Mutations in a minibinder against a Fictibacillus universal stress protein

The target is a universal stress protein from Fictibacillus.

Target sequence: MKYEKVMIALDGSEGSHQALQYGAELAKSTGSELTLAHVLAEPAYPLYGEGFTMAAYKGSVEQEVRDAAASEKGQGETLLEEARNTALHYTDHVKTEILEGDAAKSICDYAKVHDMDLIVMGSRGLSGLKRMVLGSVSQQVLSEAECPVLVTK

Starting binder sequence: MDFIIPVGYKLVVKDLDGEVLGTLPNNTEDDILLVVPDKMPKRAFFYPYDGSDDYYRAERVNR

Backbone model:
Amino acid sequence: MKYEKVMIALDGSEGSHQALQYGAELAKSTGSELTLAHVLAEPAYPLYGEGFTMAAYKGSVEQEVRDAAASEKGQGETLLEEARNTALHYTDHVKTEILEGDAAKSICDYAKVHDMDLIVMGSRGLSGLKRMVLGSVSQQVLSEAECPVLVTK
Amino acid sequence: MDFIIPVGYKLVVKDLDGEVLGTLPNNTEDDILLVVPDKMPKRAFFYPYDGSDDYYRAERVNR
């Protein structure tokens, strides 16, 4: 089979559920290893003034960033566990991965390092329209990935 | 190289030697976009699900 390793990028949206179902069915039919990945957003630091206020700034802001990151990691872990349970209805060969950083770069780097044969991801749809509308992450993955990328609605 | 896989079809991707690289069904309710890196040798064909032999060569799309 030509698709031995399939990666699905998940963000919890309706589109990522459809990508999950498509990718899991494909992996079942081809005997592929399925990797379910979710990328945690990069922390955002507020802009503040002078360097001598940076000690107080870093202490307070770092805790706020750390608390938000921990919450997002917990939500991402829950999302991936639910996605894994869904995928296990189709195939036993399921891995989950939490990635951190820029979403598109993280997806493409993971796929390259682990020799993924296909990336499956959802698109971003517009309300009231049936046309496929690509989000910024999807567009960047499509331009940078070194393996085929499949986008579902 | 970009392909839109129509509803009711499967895309069969082959290398330049004619070996099947993969088969991608569209059993969903909407078109599927596939982007294959240009460096990969490939040819693509749409086959209907109904088992007919009315397949045709997939054309690239402009995005």
């Amino acid at each position: 089979m030509k698709y031995e390793k399939v990666m699905i990028a998940l963000d919890g949206s309706e589109g990522s559920h459809q990508a999950l179902q498509y990718g899991a069915e494909l992996a079942k039919s081809t005997g592929s290893e399925l990797t379910l990945a979710h990328v945690l957003a990069e922390p955002a630091y507020p802009l503040y003034g002078e360097g001598f206020t940076m000690a107080a700034y870093k202490g307070s802001v770092e805790q706020e960033v750390r608390d938000a990151a921990a919450s997002e990691k917990g939500q991402g872990e829950t999302l991936l566990e639910e996605a894994r349970n869904t995928a296990l209805h189709y195939t036993d060969h399921v891995k989950t991965e939490i990635l951190e950083g820029d979403a598109a770069k993280s997806i493409c780097d993971y796929a390259k390092v682990h020799d993924m044969d296909l990336i499956v991801m959802g698109s971003r749809g517009l309300s009231g329209l049936k046309r496929m509308v690509l989000g910024s992450v999807s567009q960047q993955v499509l331009s940078e990935a070194e393996c085929p990328v499949l986008v579902t609605k | 190289m970009d392909f839109i896989i129509p509803v009711g079809y499967k895309l069969v991707v082959k290398d330049l030697d004619g070996e099947v690289l993969g088969t991608l069904p569209n059993n969903t309710e909407d078109d599927i976009l596939l982007v294959v890196p240009d460096k990969m040798p490939k040819r693509a064909f749409f086959y209907p699900y109904d088992g007919s032999d009315d397949y045709y060569r997939a054309e690239r799309v402009n995005r």

All structures and effects described here come from computation, and none from experiment.

1. How does p.Pro25Trp/p.Asp30Leu in the starting binder change affinity for the target? It probably lowers it sharply. Originally, the backbone of binder Pro25 hydrogen-bonds to target Tyr22, and binder Asp30 forms a salt bridge with target Lys153. Leucine cannot pair with that charge, but the variant has no reliable modelled position, so the cause is uncertain. The starting binder remains the template, the best design so far, on which each trial builds.

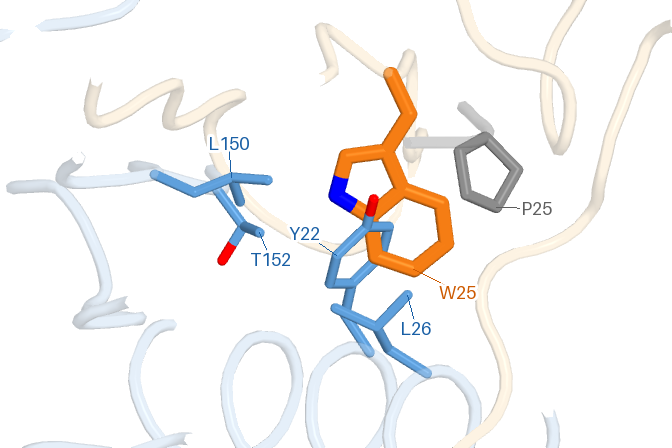
p.Pro25Trp overlaid on the template's pose, with the old side chain gray, the new one orange, and target Tyr22, Leu26, Leu150 and Thr152 blue. Dashes in these pictures mark polar contacts in a single prediction; the text follows the consensus of the predictions, so the two can differ.

2. Relative to the template, would p.Leu21Ile/p.Leu33Ala be expected to raise or lower binding? Neither; binding likely stays about the same, and the template is kept. Binder Ile21 gains a backbone hydrogen bond with target Met1. Binder Ala33 trades packing against target Leu134 and Val151 for Met132 but keeps its backbone bond to Val151, which may matter more than the side chain.

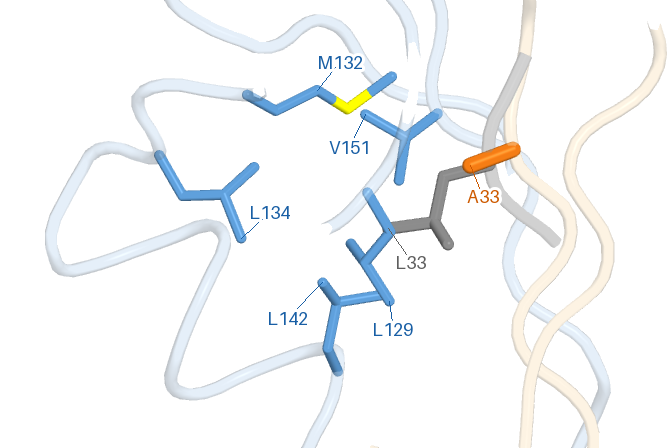
p.Leu33Ala beside target Met132, Leu134 and Val151.

3. Does p.Glu19Asp/p.Leu34Arg impair binding to the target? Yes, predicted binding is severely impaired. Binder Glu19 has no lasting target contact, whereas binder Leu34 rests against target Leu150. The variant cannot be placed with confidence, but a charged arginine at that hydrophobic contact is the likelier cause.

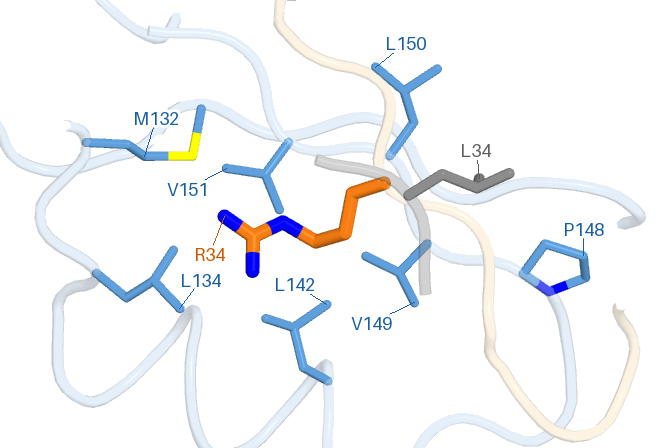
p.Leu34Arg overlaid on the template's pose, near target Pro148, Val149 and Leu150.

4. Imagine a binder that differs from the template only by p.Ile32Leu/p.Lys42Val. How would its affinity compare? It is predicted to be higher, and both mutations enter the template. Binder Leu32 meets target Tyr22, Leu150 and Thr152, as isoleucine did, while binder position 42 has no stable contact either way. Leucine's branching may fit better, though neither mutation is tested alone. The gain comes despite binder Leu24 and Leu33 losing their packing with target Leu150 and Leu134, respectively.

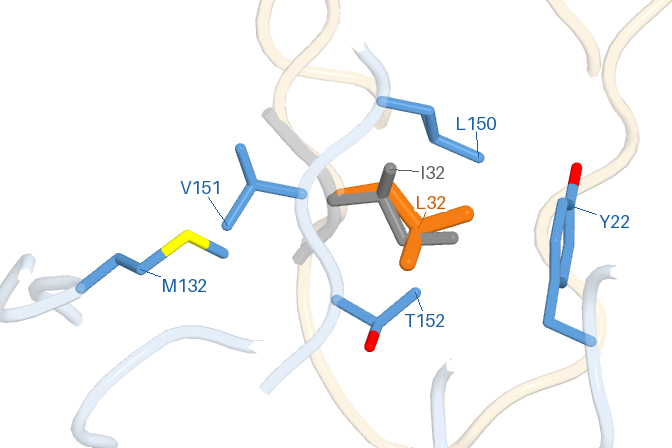
p.Ile32Leu among target Tyr22, Leu150 and Thr152.

5. Does p.Leu32Asn/p.Leu33Tyr compromise recognition of the target? Yes, modelled binding is far weaker. Binder Asn32 keeps target Thr152 but loses Tyr22 and Leu150, suggesting that a polar amide suits this largely hydrophobic patch poorly. Binder Tyr33 retains the backbone bond to target Val151 but stops packing against it, which may add to the loss.

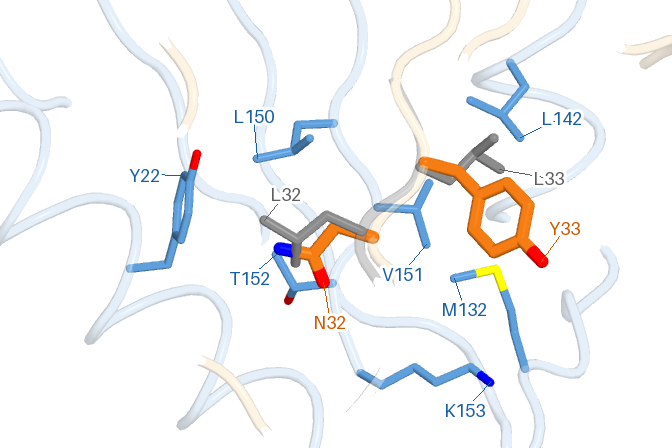
p.Leu32Asn/p.Leu33Tyr with target Tyr22, Met132, Leu150, Val151 and Thr152.

6. How does p.Leu21Tyr/p.Pro37Tyr change affinity for the target? It probably lowers it greatly. Binder Pro37 nestles against the target loop of Glu146, Cys147 and Pro148, and tyrosine loses the Pro148 contact. The compact proline ring may fit this loop better. Binder Tyr21 reaches target Met1, where leucine only grazed Lys2 and Tyr3.

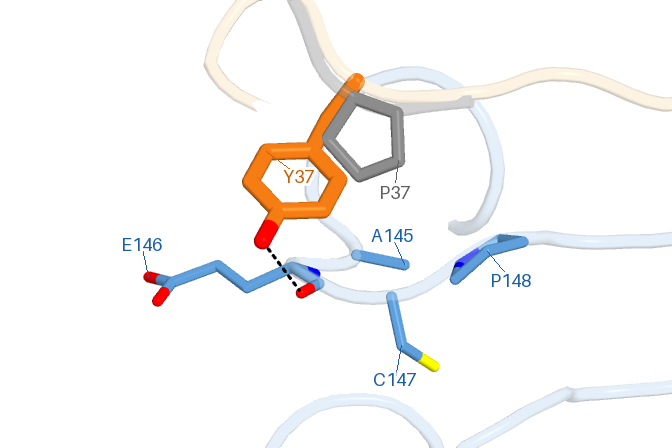
p.Pro37Tyr beside target Glu146, Cys147 and Pro148.

7. Relative to the template, would p.Val13Ile/p.Pro37Ile be expected to raise or lower binding? Lower it, most likely, and by a lot. Binder Val13 only brushes target Tyr3, and the variant gives no dependable structure from which to read new contacts. A second large loss on replacing binder Pro37 suggests that its shape or rigidity matters beyond hydrophobicity.

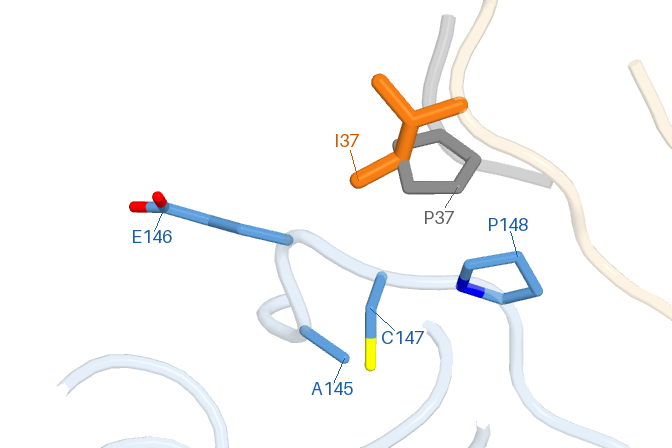
p.Pro37Ile with target Ala145 through Pro148.

8. Does p.Leu21Trp/p.Leu34Trp impair binding to the target? Yes, binding is predicted to weaken. Binder Trp21 gains packing and a backbone hydrogen bond with target Lys2, and binder Trp34 reaches target Pro148 as well as Leu150. These added contacts do not explain the loss, though either indole ring could be awkward to accommodate.

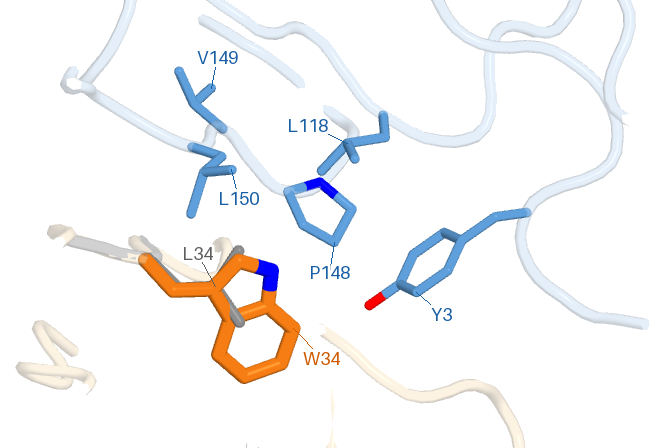
p.Leu34Trp near target Tyr3, Pro148 and Leu150.

9. Imagine the template altered only by p.Gly22Phe/p.Pro25Phe. How would its affinity compare? Lower affinity is expected. Binder Phe22 lies against target Tyr3 and Pro148, where glycine made little contact, and binder Phe25 keeps the backbone bond to target Tyr22. The contacts offer no explanation; replacing glycine and proline may disturb the shape of their strand.

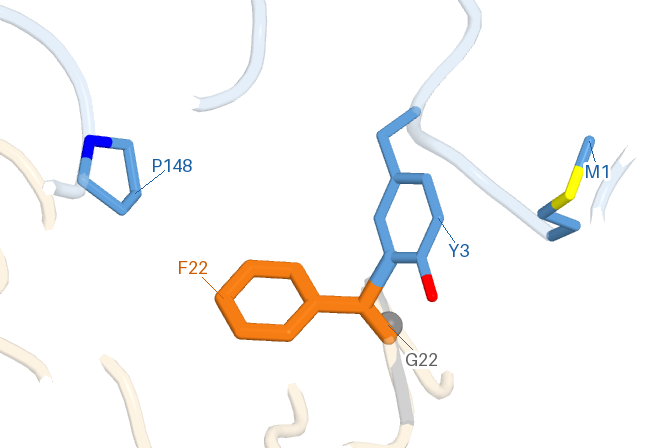
p.Gly22Phe with target Met1, Tyr3 and Pro148.

10. Does p.Leu24Phe/p.Asp30Asn compromise recognition of the target? No, predicted recognition is essentially unaffected, and the template stands. Binder Phe24 keeps target Tyr3 and Leu26 and adds Leu118. Binder Asn30 still touches target Lys153 but, being neutral, loses the salt bridge. Either both changes are minor or they offset each other.

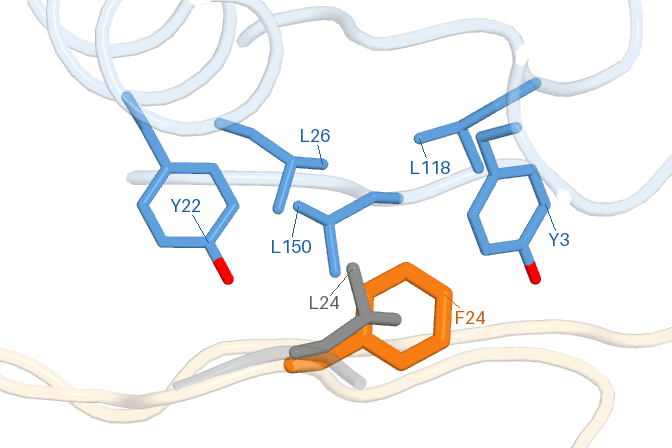
p.Leu24Phe among target Tyr3, Leu26 and Leu118.

11. How does p.Pro25Asp/p.Leu33Trp change affinity for the target? It probably lowers it. Both positions keep their backbone hydrogen bonds, to target Tyr22 and Val151 respectively. Binder Trp33 stays against target Met132 but exchanges Val151 packing for Leu134. The cost could come from this bulk or from losing the backbone restraint of binder Pro25.

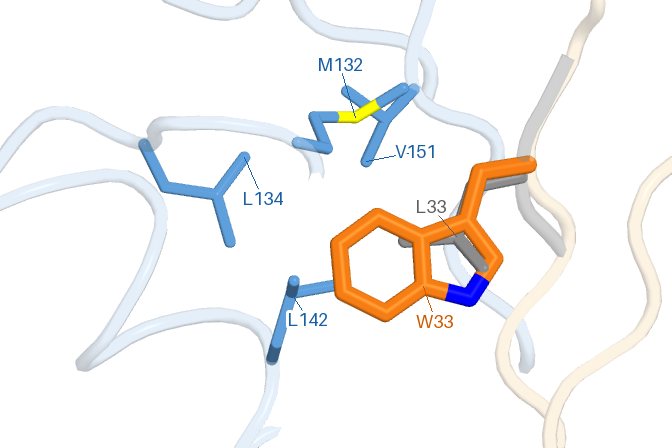
p.Leu33Trp beside target Met132, Leu134 and Val151.

12. Relative to the template, would p.Ile5Ser/p.Leu34Ile be expected to raise or lower binding? Most likely lower it, and steeply. Binder Ile34 still meets target Leu150, while binder Ser5 loses a faint contact with it. Binder Leu24 shifts from target Leu26 to Leu150, and binder Leu33 gains target Leu134. Branching beside the backbone may disturb the fit at position 34, and serine may weaken the binder's own hydrophobic packing.

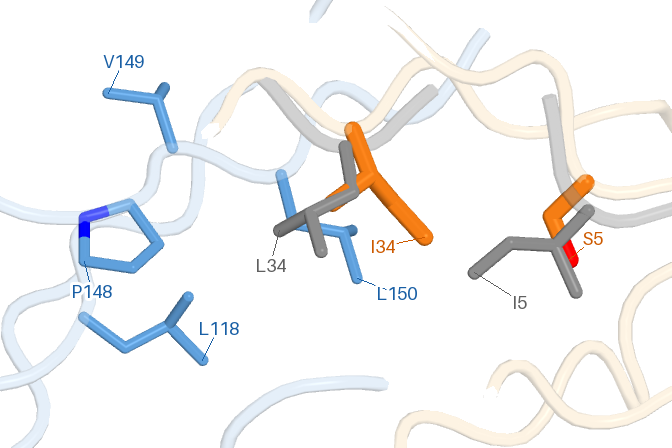
p.Ile5Ser/p.Leu34Ile near target Leu118, Pro148 and Leu150.

13. Does p.Leu34Tyr/p.Val35Phe impair binding to the target? No; computed binding is about the same, and neither mutation is kept. Binder Tyr34 retains target Leu150, adds Pro148 and hydrogen-bonds to Tyr3. Binder Phe35 keeps target Leu142 and the backbone bond to Val149, now also packing there, and binder Leu33 regains target Leu134. These rings seem tolerated, but the extra contacts bring no clear gain.

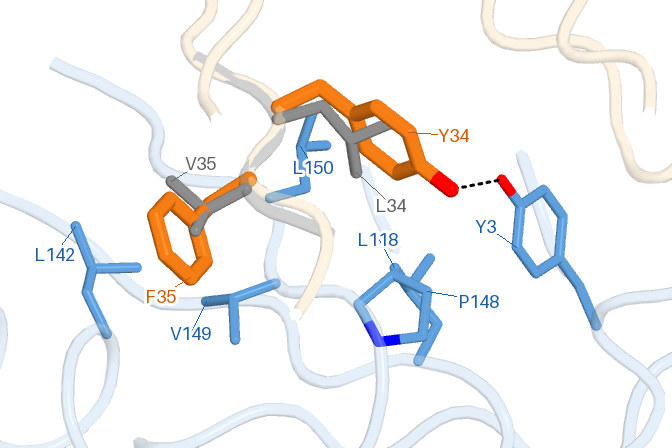
p.Leu34Tyr/p.Val35Phe with target Tyr3, Leu142, Val149 and Leu150.

14. Imagine a version differing from the template only by p.Val20Met/p.Leu34Val. How would its affinity compare? It is predicted to be lower. Binder Met20 merely skims target Lys2, and binder Val34 still contacts target Leu150. As in trial 12, binder Leu24 and Leu33 pick up target Leu150 and Leu134, hinting that beta-branched residues at position 34 make the interface settle less favorably.

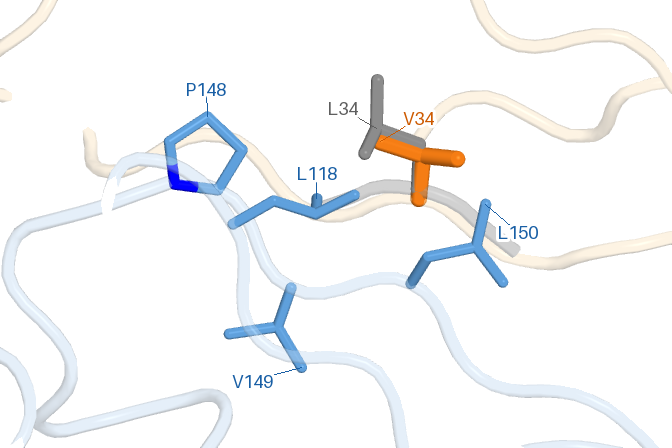
p.Leu34Val beside target Pro148, Val149 and Leu150.

15. Does p.Asn27His/p.Val35Phe compromise recognition of the target? No, modelled recognition is roughly unchanged, so the template stays. Binder His27 gives up a marginal contact with target Glu25. Binder Phe35, like valine, leans on target Leu142 and bonds to the Val149 backbone, again suggesting room for a larger hydrophobic group.

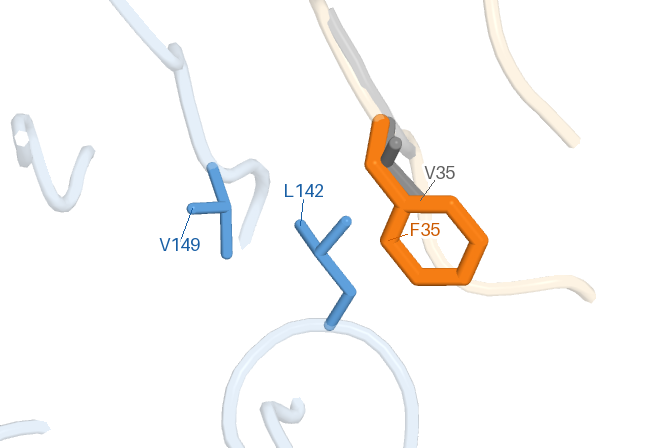
p.Val35Phe with target Leu142 and Val149.

16. How does p.Leu32Asn/p.Ala44Leu change affinity for the target? It probably lowers it a great deal. Binder position 44 makes no persistent contact before or after, while binder Asn32 again loses target Tyr22 and Leu150. Trial 5 gives the same result with a different partner mutation, which points to the asparagine.

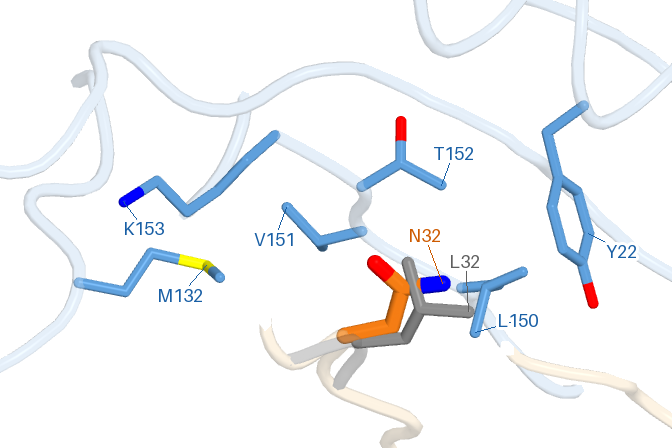
p.Leu32Asn among target Tyr22, Leu150 and Thr152.

17. Relative to the template, would p.Gly22Thr/p.Leu32Ala be expected to raise or lower binding? Lower it, most likely. Binder Ala32 only grazes target Leu150 and Val151 and appears too short to fill leucine's place. Binder Thr22 now packs against target Tyr3, but binder Leu24 loses that contact, and binder Leu33 loses its packing with target Val151.

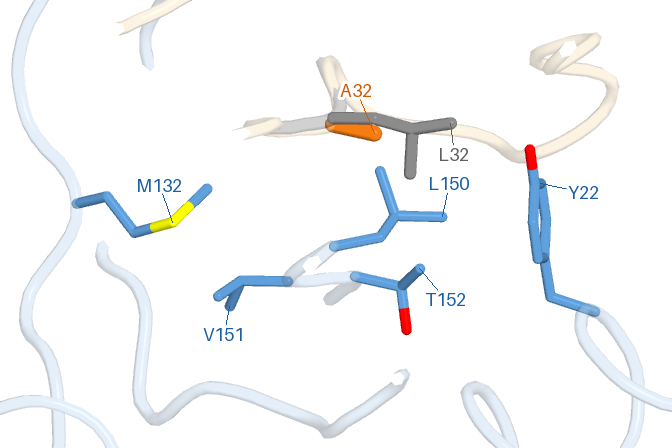
p.Leu32Ala near target Tyr22, Leu150 and Val151.

18. Does p.Gly22Val/p.Leu32Tyr impair binding to the target? Yes, weaker binding is predicted, although binder Tyr32 keeps target Tyr22, Leu150 and Thr152. Binder Val22 takes up target Tyr3 as binder Leu24 moves from it to Leu150, and binder Leu33 stops packing against target Val151. A side chain at position 22 may crowd its neighbors, or tyrosine may be too large at 32.

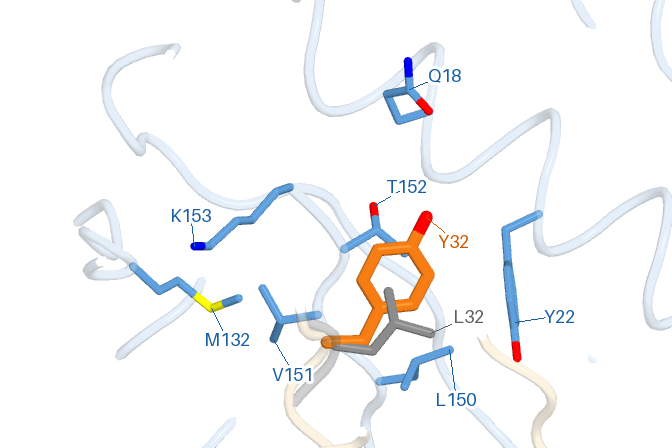
p.Leu32Tyr with target Tyr22, Leu150 and Thr152.

19. Imagine the template changed only by p.Tyr49Leu/p.Arg60Pro. How would its affinity compare? Higher affinity is expected, and both mutations are carried forward. Both sit in binder loops with no sustained target contact before or after, so their contacts cannot explain the gain. An effect on the binder's own fold is possible, and neither mutation can be credited alone.

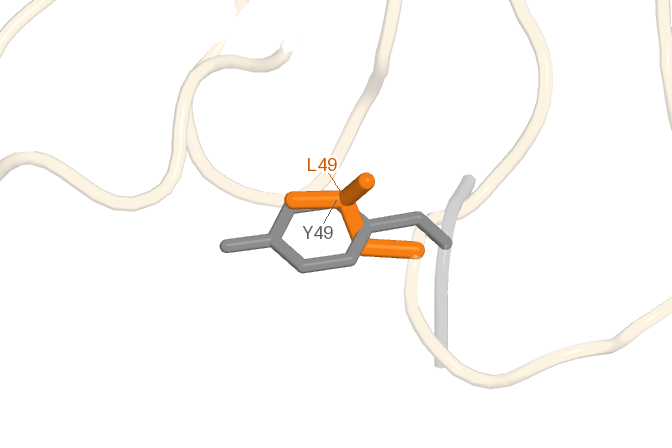
p.Tyr49Leu, with no target residue close enough to be drawn.

The best design overall carries p.Ile32Leu/p.Lys42Val/p.Tyr49Leu/p.Arg60Pro and is predicted to bind far better than the starting binder, with a confidently modelled interface.

Final binder sequence: MDFIIPVGYKLVVKDLDGEVLGTLPNNTEDDLLLVVPDKMPVRAFFYPLDGSDDYYRAEPVNR

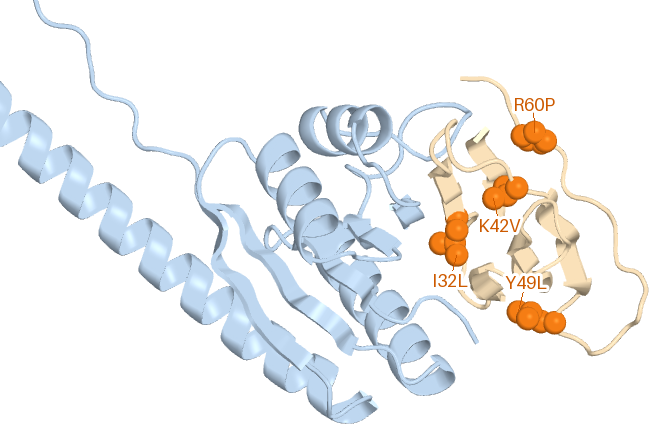
The final complex, with the target pale blue, the binder pale orange and side chains that differ from the start as orange spheres.

The predictions favor a binder strand paired with the target's strand, through backbone hydrogen bonds from binder positions 33 and 35 to target Val151 and Val149. Along it, they favor leucine at 32, against target Tyr22 and Thr152, and leucine at 34, against target Leu150. Alanine at 33, tyrosine at 34 and phenylalanine at 35 appear tolerated in the pairs tried.

On one flank, the predictions favor leucine or phenylalanine at binder position 24, against target Tyr3 and Leu26, with binder Gly22 and Pro25 retained. On the other, they favor binder Pro37 against target Glu146 to Pro148, where binder Lys39 adds a salt bridge to Glu146 and binder Met40 rests on Pro148. The salt bridge from binder Asp30 to target Lys153 may be dispensable.

Because the mutations come in pairs, what to avoid is inferred. In the binder, the predictions disfavor asparagine, alanine or tyrosine at 32; arginine, tryptophan or beta-branched residues at 34; and replacing Gly22, Pro25 or, above all, Pro37.